Side-chain edits in a minibinder against a bacterial nucleotidyltransferase domain protein

The target was a bacterial polymerase beta nucleotidyltransferase domain-containing protein. Its site was a helical surface where aromatic and aliphatic side chains lay among charged and polar ones. All structures and binding outcomes described here were computed predictions, with no affinity measurements behind them.

Target sequence: MLETLRRVLEAEGGIAYALLFGSGGRGALTPTSDVDVAVELRPGTPRDTATLGRLAARLESAAGRRVDLILMEEAPAPLAYRIFRDGRVLLERDHAALVERKAQAILQYLDFKPVEERCADGVLRAATARG

Starting binder sequence: SFYEALLLALSSYLESRDEDAIERKLREEGYSSAVASIAAEAVYEHASEILGPGDDIDAMRRVLERRARRYRRELEAAR

Computed backbone of the complex, before any changes:
């Protein structure tokens, strides 16, 4: 399965990099599990619904099951973080883009966390009061 | 700012992989002990989940340096 997915992704010249995540990224796929794939597209690559739907259909044909296709550019911070935490890289053409997005995922996630932000806010108030 | 503290903490993590070293660096840069402790712990816990031995640390460092320079310019322009 991984090699057939990789071959489909390699045939798509507009993909900067792609990850398998979710249960597939953790090596925990079952016969009924959906396959979760995240991609970042190169600048100028069409990303309209029809284009993404055709890519998803090719991936589904290669996987023999449903594929959920996510754009890294559109992933909310918690999802982007989990994709990099749990995911494995299937294809990497643009190393700089991958590294940049990974840095962003870490920073945005730490800035976004509501529970830790509440604790950090309380600590920041205490620190400010000392000063 | 706290975002700037996170940038510095993550940069320090790349060099040391050590929570205490991160906290010390933040205090050297003028952050309170409380802010330094929270940022160091948060970065150490979560960066270690994503960044492994196979990651290109030099490339990541360059990204963080560019982001820090951009953020400083944006703050100055907003004044």
């Amino acid at each position: 399965m991984l090699e057939t997915l990789r071959r489909v992704l390699e045939a798509e010249g507009g993909i900067a990099y792609a990850l398998l995540f979710g249960s597939g990224g953790r090596g925990a796929l079952t016969p009924t599990s959906d396959v979760d794939v995240a991609v970042e597209l190169r600048p100028g690559t069409p990303r309209d619904t029809a284009t993404l739907g055709r890519l998803a259909a090719r991936l589904e044909s290669a996987a023999g099951r449903r594929v959920d296709l996510i754009l890294m550019e559109e992933a909310p911070a918690p999802l982007a973080y989990r994709i990099f935490r749990d995911g494995r890289v299937l294809l990497e053409r643009d190393h700089a883009a991958l590294v940049e997005r990974k840095a962003q995922a870490i920073l945005q996630y730490l800035d976004f966390k509501p529970v830790e932000e509440r604790c950090a806010d309380g600590v920041l108030r205490a620190a400010t009061a000392r000063g | 700012s706290f975002y700037e503290a996170l940038l510095l903490a993550l940069s320090s993590y790349l060099e040391s992989r050590d929570e205490d070293a991160i906290e010390r660096k933040l205090r050297e840069e003028g952050y309170s002990s409380a802010v330094a402790s929270i940022a160091a712990e948060a970065v150490y816990e979560h960066a270690s989940e994503i960044l492994g031995p196979g990651d290109d640390i030099d490339a990541m460092r360059r990204v963080l340096e560019r982001r820090a320079r951009r953020y400083r310019r944006e703050l100055e322009a907003a004044r």

The binder had 79 residues, so every residue named below with a higher number belongs to the target. At the start, binder helix 1 laid Y3, L6, L7 and L10 against target I106, L107, L110 and D111. Helix 3 brought H46, E49 and I50 around target Y81, the following loop reached target H95 and K102, and helix 4 ran along target V99 to Q104. Each variant was made from the best design so far, called the reference, and compared with it.

L10I+I38W was predicted to impair binding severely. Binder L10 had rested against target I106 and L107, and I38 in helix 3 against target V123. The variant could not be placed reliably on the target, so its contacts offered no explanation, and neither edit could be singled out.

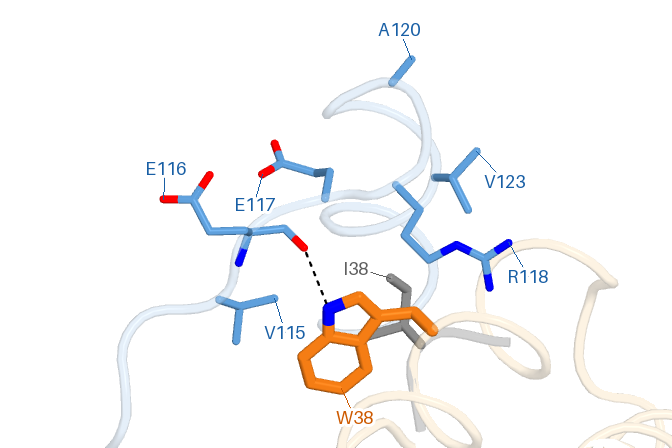
I38W near target E117, R118 and V123, with the old side chain gray, the new one orange and target residues blue. Throughout, dashed lines are the polar contacts of just the one model drawn; the text goes by what most predictions agree on, which may be fewer bonds.

F2Y+H46V was expected to help, and it became the reference. Binder H46 had touched target Y81, Y109 and L110, with hydrogen bonds to Y81 and K113. Valine gave up those bonds, kept the packing and added target I106, suggesting that a compact nonpolar side chain suited this largely hydrophobic patch. Position 2 lost its faint contact with target D111, while binder Y3 and L6 eased away from target L107 and D111, respectively. The two edits' contributions were not separated.

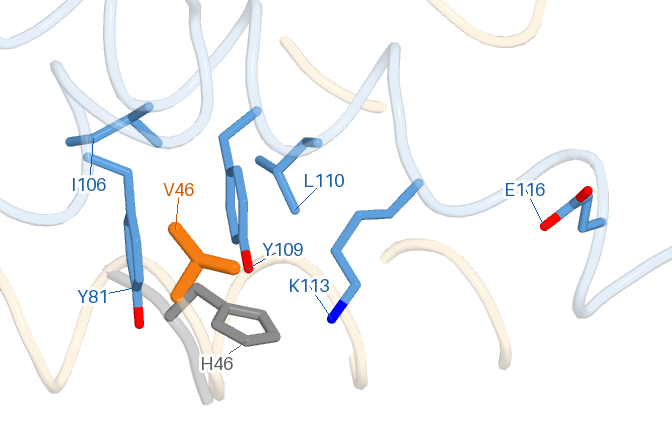
H46V among target Y81, I106, Y109, L110 and K113.

With A42V+M60Y, the modelled interface deteriorated sharply. Binder position 42 went from grazing target L110 to lying against V115. In helix 4, Y60 met the same target V99, K102 and A103 as methionine. Binder I50 gained a backbone hydrogen bond to target K102, but D56 lost its packing against target H95, as did I38 against R118. The bulkier side chains may have shifted how the binder sat.

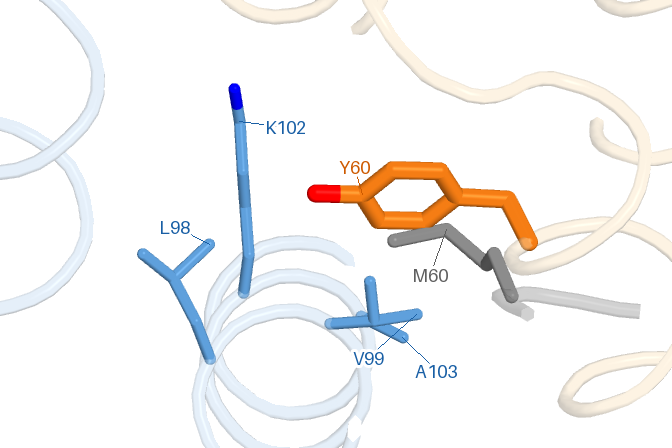
M60Y beside target V99, K102 and A103.

Y2F+V46Y was expected to hurt badly. Neither residue at binder position 2 held a steady contact. Y46 regained the backbone hydrogen bond to target Y81 and touched Y81, Y109 and L110, but missed I106, as histidine had. A ring seemed to fit this patch less well than valine.

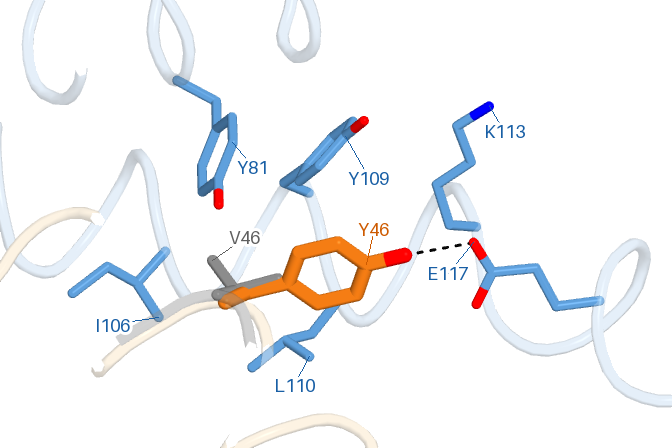
V46Y among target Y81, I106, Y109 and L110.

Y2R+Y3N left predicted binding about the same, and the reference stayed. Near the start of helix 1, R2 formed a salt bridge with target D111 and a hydrogen bond to the backbone of L110, where tyrosine had made no lasting contact. Position 3 traded a faint touch on target L107 for one on D111, and binder I38 lost target R118. The new polar bonds brought no net gain, perhaps because water competes well for exposed groups.

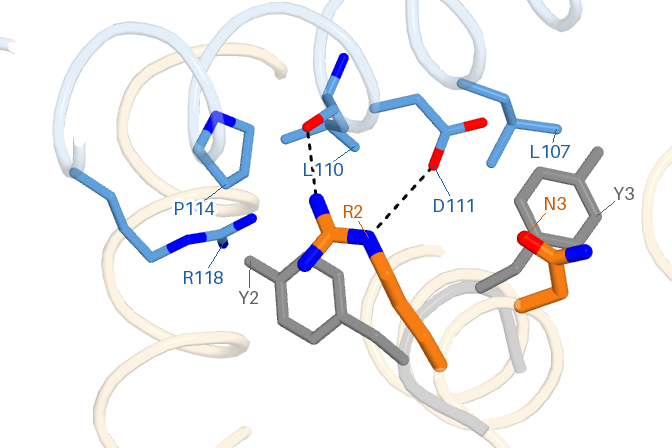
Y2R+Y3N near target L107, L110 and D111.

L10D+A59G was predicted to impair binding greatly. Aspartate only brushed target I106, L107 and L110, whereas leucine had packed against the first two, and G59 in helix 4 nearly lost target V99. Binder V63 and L64 picked up target A103 and L107, while I38 and I50 let go of R118 and R85. A charge beside nonpolar side chains and a flexible glycine within a helix were both plausible costs.

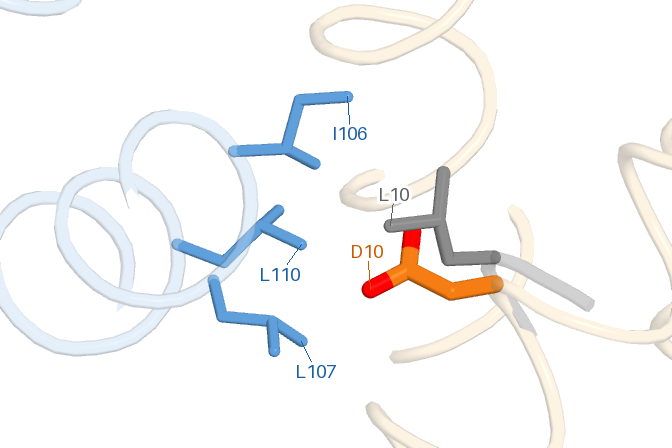
L10D facing target I106, L107 and L110.

The modelled interface deteriorated markedly with A34Y+D55W. Y34 in helix 3 just reached target D121, where alanine had had no steady partner. In the binder loop, tryptophan replaced the salt bridge from D55 to target K102 with packing against V99 and K102, and binder I50 lost target R85. The added nonpolar contact may have been a poor substitute for the charge pair.

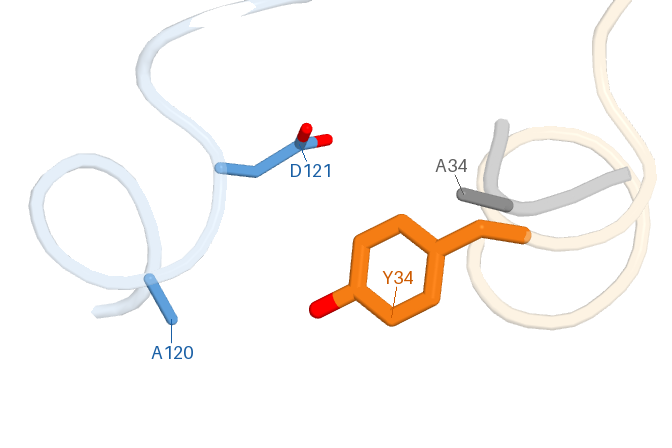
A34Y near target A120 and D121, with the old binder laid onto the new pose.

L7M+R66F was expected to hurt. Methionine kept binder position 7 against target L107, but F66 in helix 4 lost arginine's salt bridge to target E100 and found no steady contact in its place. That loss was the likelier cause, although the edits were not tested apart.

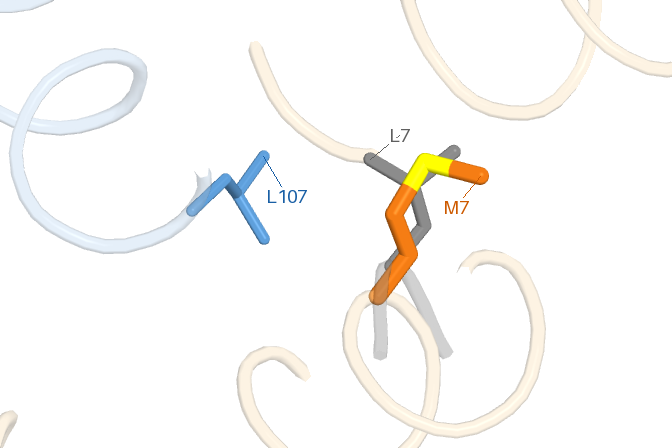
L7M beside target L107.

For L7K+V46A, the prediction was a large impairment of binding. K7 still lay against target L107, though it brought a charge to a nonpolar neighbor. A46 kept target Y81 and L110 but no longer reached I106 or Y109, so alanine was probably too small to fill the patch. New contacts from binder Y3 to target L107 and D111 did not compensate.

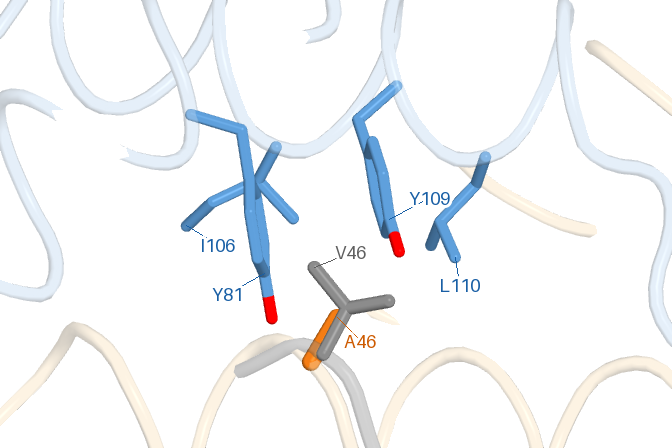
V46A among target Y81, I106, Y109 and L110.

L6Q+M60L made little difference to the modelled interface and was not kept. Q6 only skimmed target L110 and D111, where leucine had sat against L110. L60 retained target V99 but lost methionine's contacts with K102 and A103, and binder I38 lost target R118. The thinner packing did not account for the unchanged outcome.

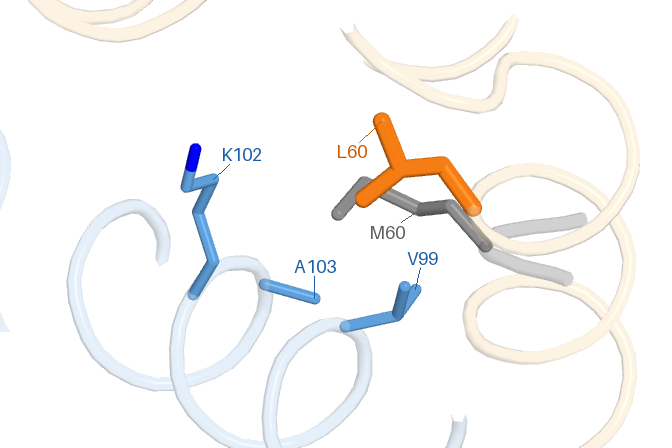
M60L beside target V99, K102 and A103.

L6N+I38R was predicted to improve binding, and both edits joined F2Y+H46V in the reference. N6 rested against target L110 as leucine had. R38 gave up isoleucine's packing against target R118 and made only glancing contact with E117. Attraction between arginine and glutamate was conceivable, but the contacts did not explain the gain.

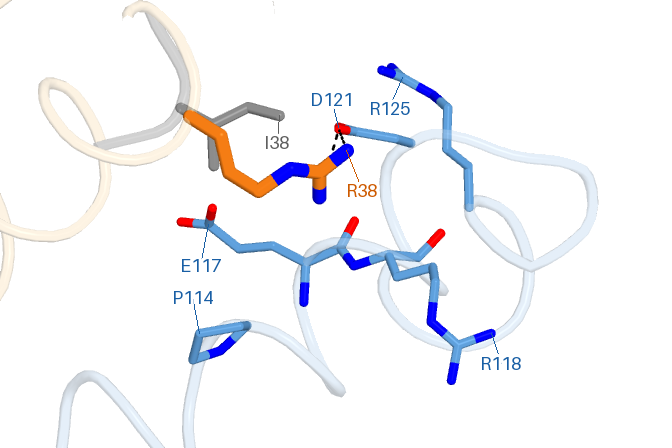
I38R near target E117, R118 and D121.

R38I+M60L was expected neither to help nor to hurt, so the new reference stood. The restored I38 lay against target V115 and L124 instead of grazing E117, while L60 kept target V99 and A103 and lost K102. Leucine again seemed tolerable at binder position 60, and arginine did not appear essential at 38.

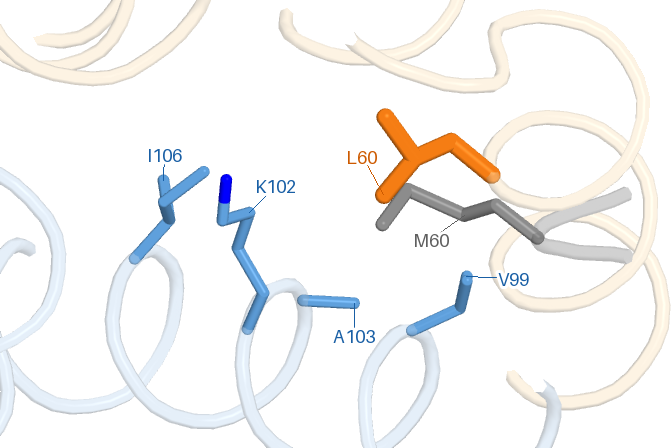
M60L near target V99, K102, A103 and I106.

With I50M+D56S, the modelled interface deteriorated greatly. At the end of helix 3, I50 had nestled among target Y81, F84, R85, K102 and I106. Methionine lost the packing against R85 and K102, though it made a backbone hydrogen bond to the latter. In the loop, S56 lost aspartate's hydrogen bond to target H95 and scarcely reached that residue. Either the altered nonpolar fit or the lost polar anchor could have been responsible.

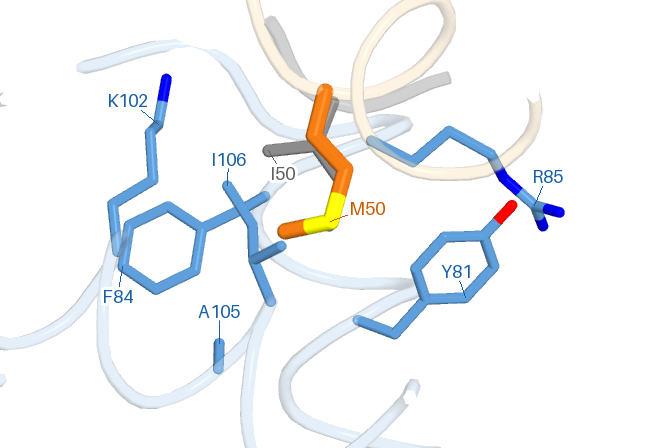
I50M among target Y81, F84, R85, K102 and I106.

R38E+V46I produced no clear change in predicted binding and was set aside. Reversing the charge at binder position 38 moved a marginal contact from target E117 to R118. I46 held target Y81, Y109 and L110, without the I106 and K113 contacts that valine made in this reference. Isoleucine's similar branched, nonpolar shape may therefore have mattered more than contact with I106 itself.

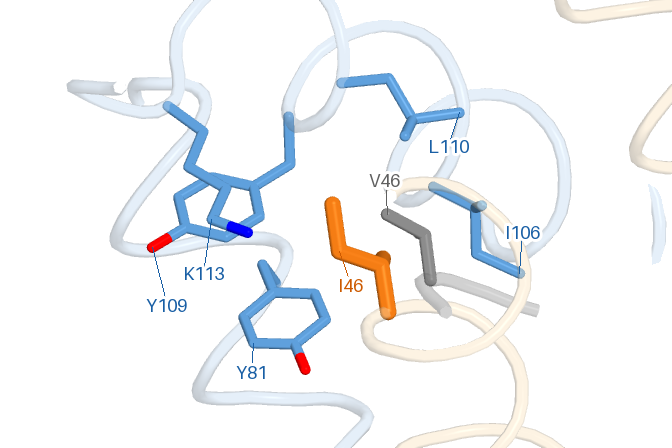
V46I among target Y81, I106, Y109, L110 and K113.

The modelled interface held roughly level with E41L+E45F, and neither edit was carried forward. Position 41 in helix 3 had no steady target partner before or after. F45 exchanged a salt bridge with target K113 for a light touch on V123, which suggested that this charge pair was dispensable.

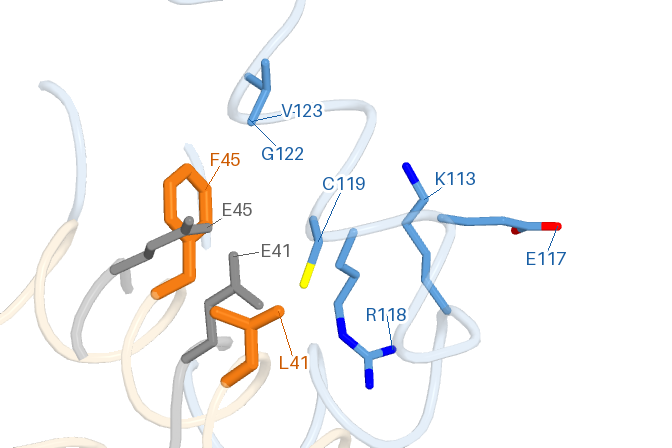
E41L+E45F near target K113, E117 and V123.

R38I+E41R was predicted to leave binding essentially unchanged, and the reference remained. Binder position 38 lost its slight contact with target E117, and position 41 still engaged nothing consistently. Both seemed peripheral enough to accept quite different side chains.

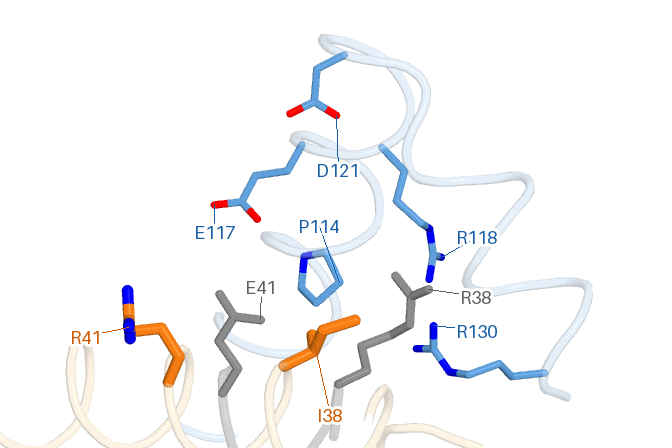
R38I+E41R near target E117, R118 and D121.

L51K+R67Y was expected to hurt severely. In the binder loop, L51 had covered target I106, whereas lysine made no stable contact. In helix 4, R67 had formed a salt bridge with target E100 and a hydrogen bond to Q104. Tyrosine hydrogen-bonded to E100 and lay against E100, Q104 and L107, but could not supply the charge. The lost hydrophobic contact and the lost salt bridge may both have contributed.

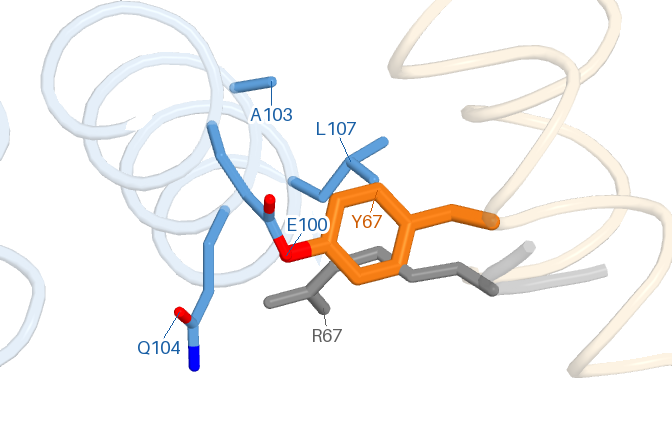
R67Y beside target E100, Q104 and L107.

A42E+R67K had no appreciable effect on predicted binding and was not adopted. Binder A42 had only grazed target L110 and K113, while glutamate pressed against K113 and came close to the like charge of E117. K67 traded its contacts with target Q104 for packing against L107 but preserved the E100 salt bridge. Set beside the tyrosine variant, this hinted that positive charge was the useful feature at position 67.

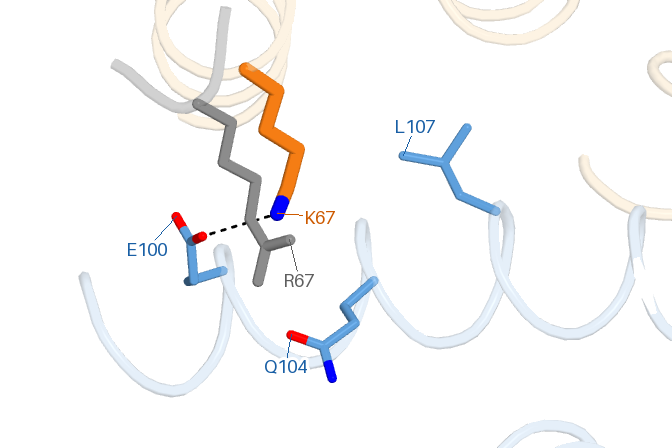
R67K beside target E100, Q104 and L107.

V43T+V46I left the modelled interface about as good as before, and the reference was retained. The more polar T43 in helix 3 loosened valine's contact with target L110. I46 lost target K113 but kept Y81, I106, Y109 and L110, again consistent with isoleucine standing in for valine.

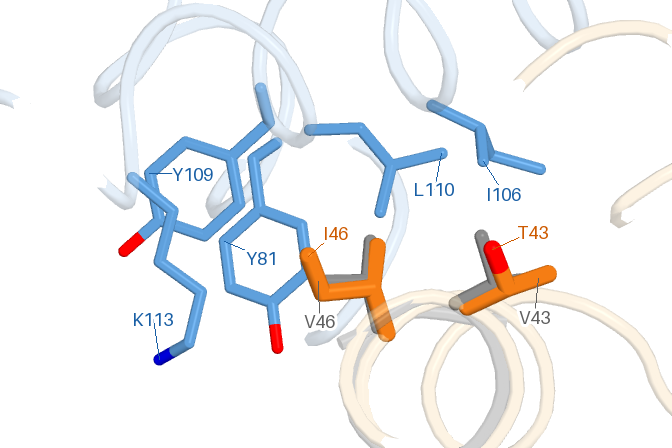
V43T+V46I near target Y81, I106, Y109 and L110.

The best design overall carried F2Y+L6N+I38R+H46V. It was predicted to bind far better than the starting design, and its interface was modelled with confidence.

Final binder sequence: SYYEANLLALSSYLESRDEDAIERKLREEGYSSAVASRAAEAVYEVASEILGPGDDIDAMRRVLERRARRYRRELEAAR

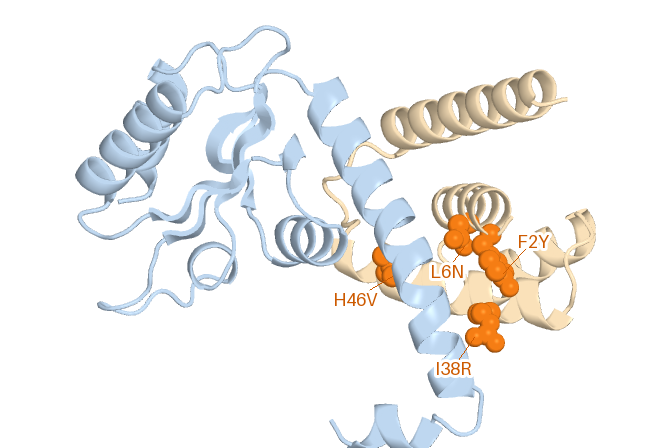
The whole final complex, with the target pale blue, the binder pale orange and side chains that differ from the start as orange spheres.

Taken together, the predictions favored a binder that covered the target's nonpolar surface around Y81, F84, I106, L107, Y109 and L110 with medium-sized aliphatic side chains. Because edits always came in pairs, the preferences at single positions were inferences. Binder position 46 did best with valine or isoleucine, alongside isoleucine at 50 and leucines at 7, 10 and 51. Methionine or leucine served at 60, next to A59 over target V99. Around that core, the favored designs kept binder D55 paired with target K102, D56 bonded to target H95, and positive charges facing target E100, with arginine at 66 and arginine or lysine at 67. Binder positions 2, 3, 6, 41 and 45 were more permissive, as was 38 with isoleucine, arginine or glutamate.

The predictions disfavored variants that put a ring or alanine at binder position 46, charges at 7, 10 or 51, or large aromatics at 38 or 60. They also went against variants that gave up the polar bonds to target H95 or K102, or either salt bridge to E100, even where new packing took their place.